Antibody Fv variants against a DNA ligase BRCT domain

The target is the BRCT domain of DNA ligase from Salinispora tropica.

Target sequence: QGPRPLEGVTVVVTGTLAGYSRDQAAEAIQSRGGKVTGSVSKKTAFVVVGDNPGTKAEKAAGLKVPVLDEEGFQVLLDAGPEAARAVARV

Starting Fv, with each chain numbered sequentially: VH: QVQLVQSGAEVKKPGASVKVSCKASGYTFTIYFMHWVRQAPGQGLEWMGYIHPTNGNISYHQNFKDRVTMTRDTSISTAYMELSRLRSDDTAVYYCARLSFSITLPNKPAIWGQGTTVTVSS VL: DIVMSQSPSSLSASVGDRVTITCKSSQSLSKNFLGKKKLAWYQQKPGKSPKLLIYWVDERASGVPDRFSGSGSGTDFTLTISSLQPEDFATYYCQQRSEPYTFGQGTKLEIK

All structures here are computed, and every binding outcome is inferred from them rather than measured.

Step 1. With the swaps H:T54S, H:S102R and H:T104V, the complex is predicted to form less readily (H: and L: mark the binder's heavy and light chains; target residues have no prefix). H:S102 and H:T104 both hydrogen-bond to D69, whereas the arginine finds no lasting partner and the valine, lacking a hydroxyl, rests against V87. H:S54 preserves the bond to Q74. Losing the bonds to D69 is a plausible cause, although the swaps are not separated here. The starting design remains the template, the best design so far and the basis for the next step.

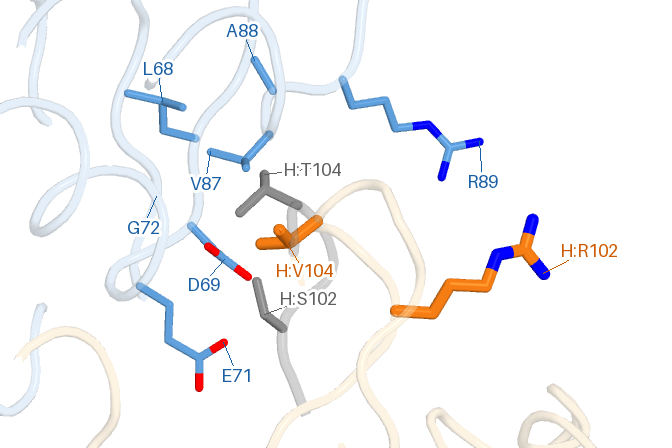
H:T104V and H:S102R near target L68, D69, E71 and V87, with old side chains in gray, new ones in orange and target residues in blue. Dashes in these pictures mark polar contacts in a single prediction; the text goes by what most predictions agree on, which may be fewer bonds.

Step 2. L:K31W seems to help binding in the model. The lysine in this CDR-L1 position only grazes N52, in a target loop. The tryptophan lies against N52, and its backbone hydrogen-bonds to that residue. A broad ring may settle on this loop better than a flexible, charged side chain does. The variant becomes the template.

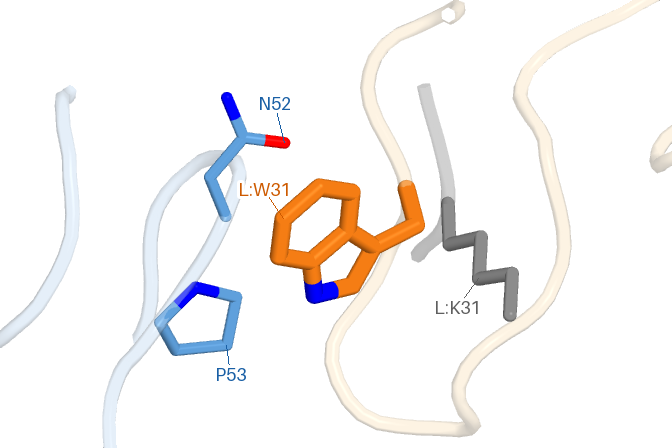
L:K31W beside target N52 and P53.

Step 3. The L:R97Q variant gains predicted affinity. Neither residue at this CDR-L3 position holds a contact with the target, so the effect appears indirect. H:T104 adds a hydrogen bond to the G72 backbone and a contact with V87, L:S30 now hydrogen-bonds to D51, and L:W31 gives up its backbone bonds to N52. The contacts do not establish which shift matters. The swap is carried forward.

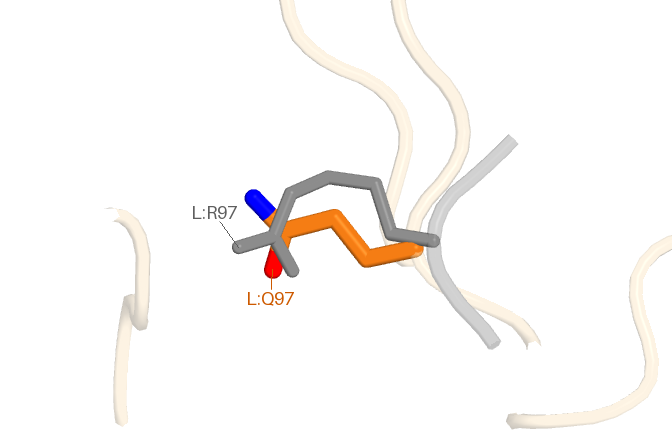
L:R97Q, with no target residue near enough to be drawn.

Step 4. For the L:S30H variant, the computed affinity holds steady. Histidine keeps the serine's hydrogen bond to D51 and also leans on D51 and N52. Its neighbor L:W31 transfers its contacts from D51 to N52, so CDR-L1 seems to exchange one arrangement for another of similar value. The template keeps L:S30.

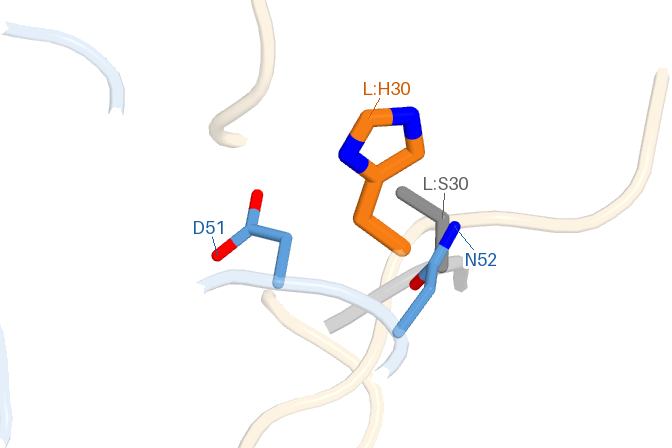
L:S30H next to target D51 and N52.

Step 5. If the template is edited by H:H52Y, it is expected to bind much less strongly. Histidine sits against G19 and Y20 and hydrogen-bonds to Q74 on a target helix. Tyrosine retains these interactions, but in CDR-H1, H:I31 loses E71 and V75, and H:Y32 loses E71. The larger ring probably fits only by easing that loop away from the helix, and a new contact between H:Y50 and A18 does not compensate. The swap is dropped.

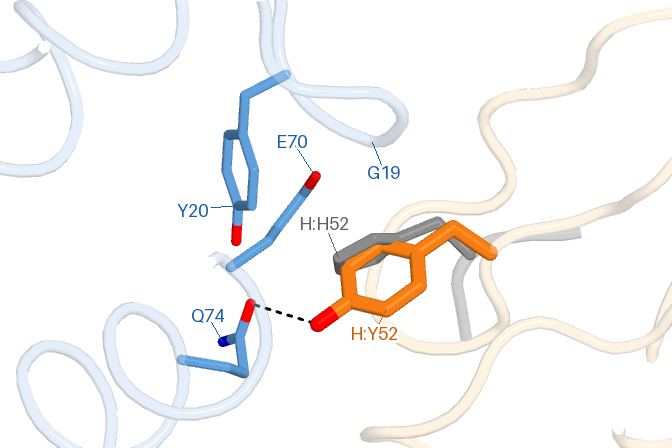
H:H52Y among target G19, Y20, E70 and Q74.

Step 6. Upon H:N57M, the modelled complex forms far less readily. The asparagine amide in CDR-H2 hydrogen-bonds to both Q24 and the backbone of G19. Methionine still touches G19 but cannot replace those bonds. With no other contact changing, their loss is the likely explanation. H:N57 stays in the template.

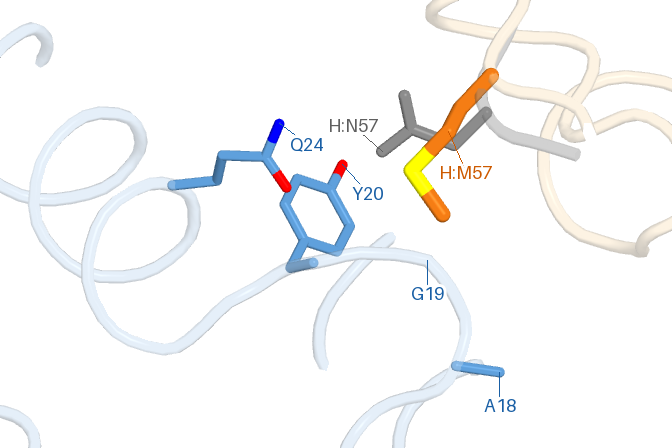
H:N57M facing target A18, G19, Y20 and Q24.

Step 7. Pairing H:F33P with L:W31K appears to hurt predicted binding severely. The H:F33 ring covers A18, G19 and E70, while proline makes no stable contact, and H:H52 also parts from Y20. L:K31 bonds through its backbone to N52 where the tryptophan engaged D51, and L:K38 gains a salt bridge to D51. Removing the heavy-chain ring is plausibly costly, but the pair also reverses the favorable swap of step 2, so both may contribute. Neither is kept.

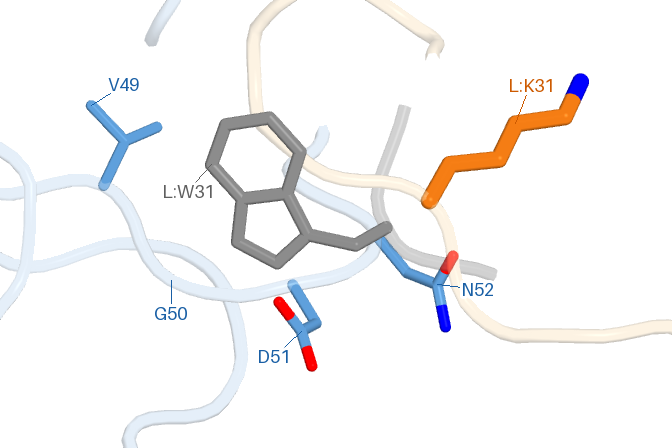
L:W31K alongside target V49, G50, D51 and N52.

Step 8. The L:F33Y variant keeps its predicted affinity. Either ring rests on the hydrophobic patch formed by V49, A57 and V67. The added hydroxyl makes no new bond and seems to be accommodated without benefit. The template retains phenylalanine.

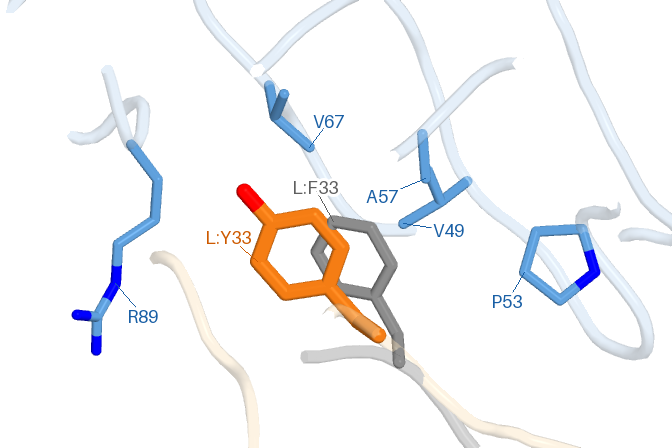
L:F33Y over target V49, A57 and V67.

Step 9. For the variant with H:N57Y and H:L105N, the computed affinity declines sharply. Like methionine in step 6, tyrosine touches G19 without the hydrogen bonds to G19 and Q24. In CDR-H3, leucine spans E71, V75 and V87, whereas the polar asparagine only brushes V87. Contacts of H:I31, H:F33 and H:Y50 also lapse, though H:I103 picks up V67 and L68. Both swaps remove chemistry that seems suited to the site, and their shares of the loss are unresolved. The template is unchanged.

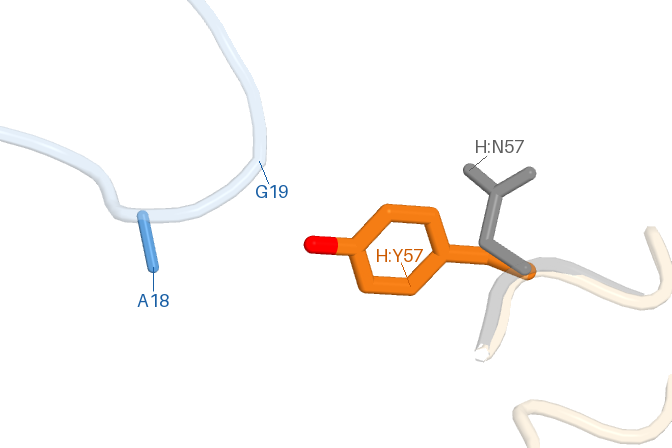
H:N57Y near target A18 and G19, with the old binder superimposed on the new pose.

Step 10. If the template receives H:L105Q and L:F33Y, it is predicted to bind less strongly. Glutamine keeps the leucine's contact with V87 but not those with E71 and V75. The tyrosine stays on its hydrophobic patch and also reaches R89, while H:I103 loses a backbone hydrogen bond to R89. Because L:F33Y alone is neutral on this template, H:L105Q is the likelier cause, perhaps because a polar amide suits the target's valines poorly. Both swaps are set aside.

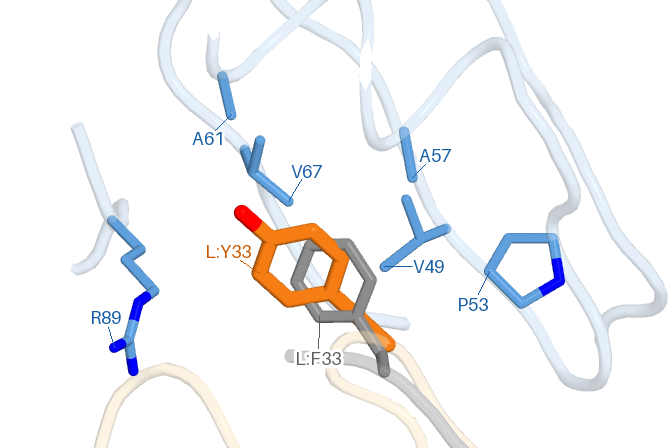
L:F33Y with target V49, A57, V67 and R89.

Step 11. Upon H:S102R alone, the complex is predicted to form far less readily. Arginine might seem a natural partner for the acidic D69 and E71, yet it only lies against them, forming no salt bridge and forfeiting the serine's hydrogen bond to D69. Its neighbors gain backbone bonds, but H:T104 loses its bond to G72 and H:L105 loses E71. The site apparently favors a small, well-placed hydroxyl over a bulky opposite charge, consistent with step 1. H:S102 is retained.

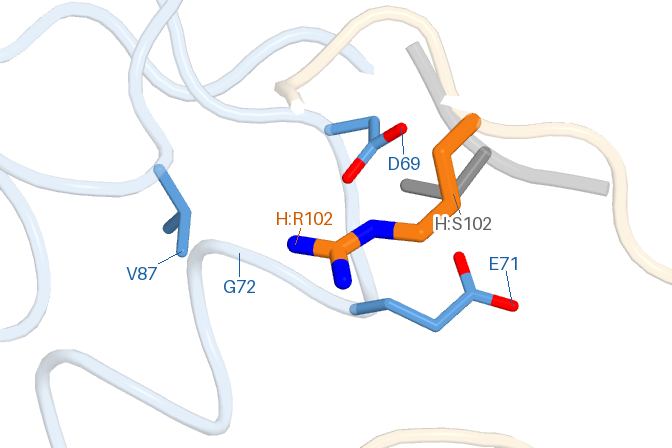
H:S102R beside target D69, E71, G72 and V87.

Step 12. Together, H:T54G and H:P109K seem to help modelled binding. Glycine gives up the threonine's hydrogen bond to Q74 and scarcely reaches that residue, and neither proline nor lysine at H:109 engages the target. Meanwhile H:H52 closes on Q74, H:T30 gains a hydrogen bond to D78, and L:S30 and L:W31 lose theirs to D51. Glycine may make room against the helix, or removing proline may relax CDR-H3, but neither swap can be credited alone. Both enter the template.

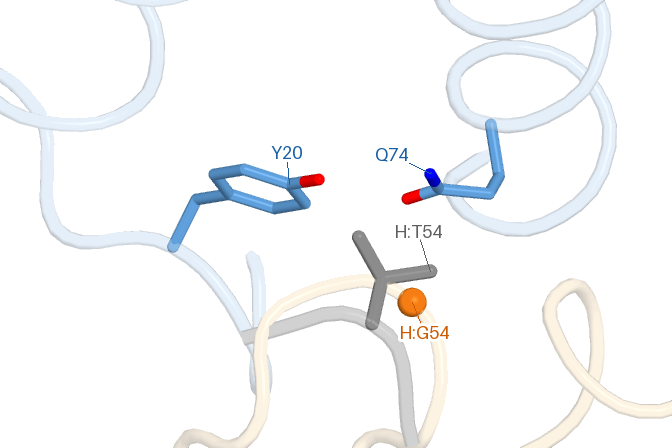
H:T54G near target Y20 and Q74.

Step 13. The variant carrying H:H52S, H:N55F and L:S30N loses a great deal of predicted affinity. Serine leaves G19 and Y20 and no longer bonds to Q74. Phenylalanine trades the asparagine's bond to the G19 backbone for a wider footprint across Y20, A28, R32 and L77, and L:N30 bonds to D51 and N52. As in step 5, H:I31 and H:Y32 lose E71, and here H:T30 also loses D78. The resemblance suggests a role for H:H52 in seating CDR-H1, though this step does not isolate it. None of the swaps is kept.

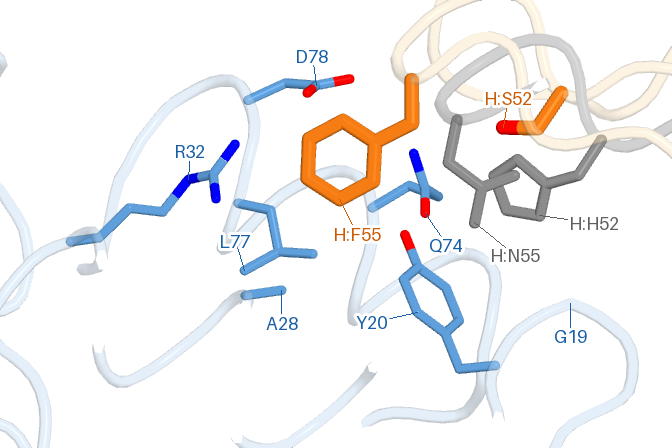
H:N55F and H:H52S among target G19, Y20, A28, R32, Q74 and L77.

Step 14. For the L:W31Y variant, the expected affinity is about the same. In the current template, tryptophan lies along N52 and P53, with backbone hydrogen bonds to N52. Tyrosine reproduces all of this, suggesting that either aromatic face is sufficient. The template keeps L:W31.

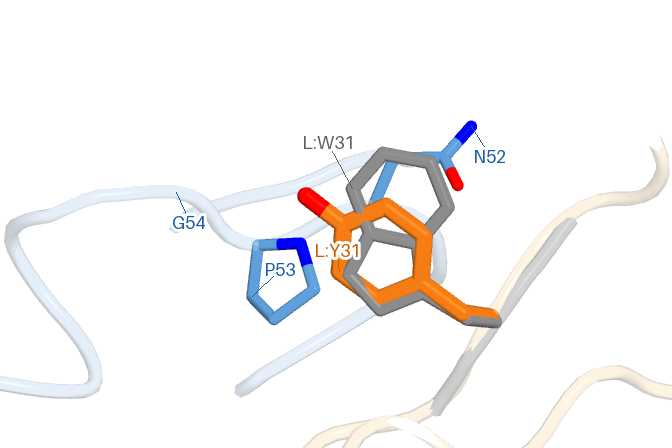
L:W31Y along target N52, P53 and G54.

Step 15. If H:N57S, H:L105V and L:S98D are introduced, the Fv is expected to bind less strongly. Serine seems too short to maintain the asparagine's bonds to G19 and Q24. Valine keeps E71 and V87 but falls short of V75. In CDR-L3, aspartate puts a negative charge close to D51, which the original serine only skims. Any of these could contribute, despite a new bond from L:S30 to N52. The template stands.

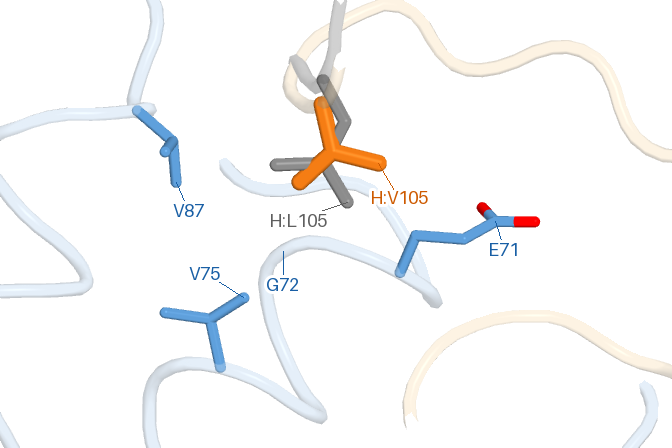
H:L105V against target E71, G72, V75 and V87.

Step 16. With H:Y50F, H:F101I and L:P100H, the modelled complex forms more readily. Removing the H:Y50 hydroxyl replaces a hydrogen bond to the A18 backbone with a nonpolar contact on the same residue. The other swapped positions have no persistent target contact before or after. L:S30 regains its bond to D51, and H:I103 loses its backbone bond to R89. These changes do not clearly explain the gain, which belongs to the swaps as a group. All three are carried forward.

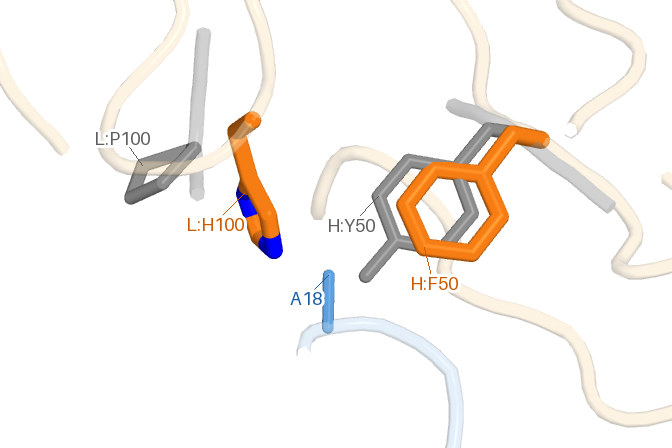
H:Y50F and L:P100H, shown with target A18.

Step 17. Combining H:I103V with L:F33M looks neutral for predicted binding. Valine lies less closely against D69 but preserves the backbone bond to it and the contact with R89. Methionine keeps V49 and V67 while exchanging A57 for D69. H:L105 gains V75, while H:S100 loses its bond to E71, L:S30 its bond to D51 and L:L34 its contact with R89. Both replacements remain hydrophobic, which may be why they are tolerated. Neither is adopted.

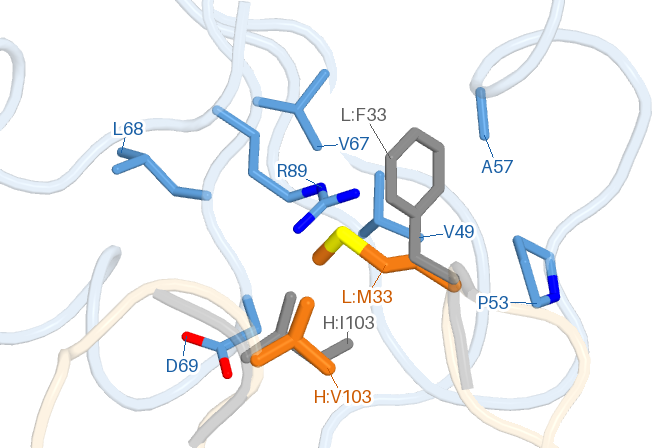
L:F33M and H:I103V near target V49, A57, V67, D69 and R89.

Step 18. The H:N55P variant retains its computed affinity. Proline cannot donate the asparagine's hydrogen bond to the G19 backbone but still rests against Y20. The bond from H:S100 to E71 and the contact between L:L34 and R89 again disappear without evident cost. The G19 bond from this position thus seems dispensable, unlike the bonding of H:N57. The template is left as it is.

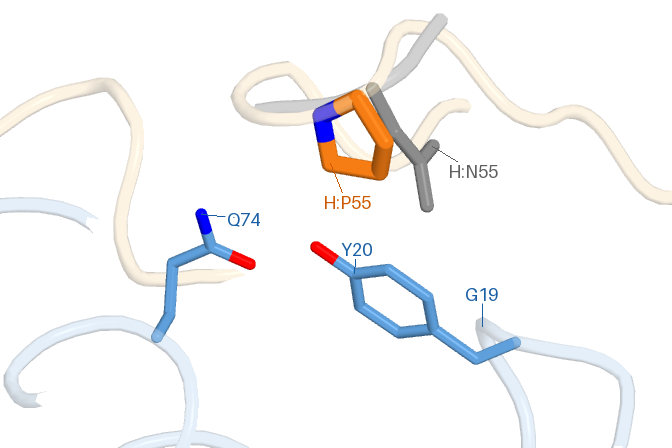
H:N55P beside target G19, Y20 and Q74.

The best design overall is the template from step 16, which is predicted to bind far better than the start. It carries H:Y50F, H:T54G, H:F101I, H:P109K, L:K31W, L:R97Q and L:P100H, and its interface is modelled with confidence.

Final Fv: VH: QVQLVQSGAEVKKPGASVKVSCKASGYTFTIYFMHWVRQAPGQGLEWMGFIHPGNGNISYHQNFKDRVTMTRDTSISTAYMELSRLRSDDTAVYYCARLSISITLPNKKAIWGQGTTVTVSS VL: DIVMSQSPSSLSASVGDRVTITCKSSQSLSWNFLGKKKLAWYQQKPGKSPKLLIYWVDERASGVPDRFSGSGSGTDFTLTISSLQPEDFATYYCQQQSEHYTFGQGTKLEIK

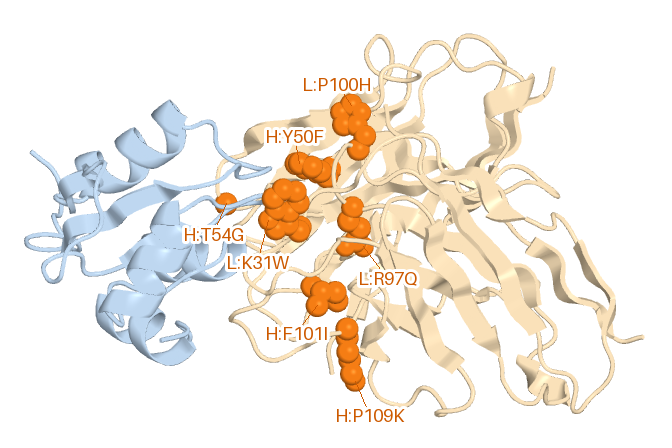
The whole final complex, with the target in pale blue, the binder in pale orange and side chains that differ from the start as orange spheres.

The predictions favor a heavy chain that fits closely across the target's A18 to Y20 loop and the stretch from D69 to D78. The clearest preferences are histidine at H:52, between that loop and Q74; asparagine at H:57, bonding to G19 and Q24; and serine at H:102, bonding to D69. Evidence from combined swaps also supports an aromatic ring at H:33, a hydroxyl at H:104 and leucine at H:105 against E71 and V87.

On the light chain, the predictions favor tryptophan or tyrosine at L:31 beside N52, and a sizable hydrophobic or aromatic side chain at L:33 over V49 and V67. Positions away from the target matter too, as glutamine is preferred to arginine at L:97. Glycine at H:54 and phenylalanine at H:50 are supported only together with their companion swaps. L:30, H:55 and H:103 tolerate some variation.

The models argue against a larger ring at H:52, bulky replacements that remove the H:57 hydrogen bonds, and arginine at H:102, however acidic its surroundings. Polar amides at H:105 and a negative charge near D51 are probably also best avoided. A new contact does not by itself improve predicted binding, and each swap should also be judged by whether the neighboring loops keep their hold on the target.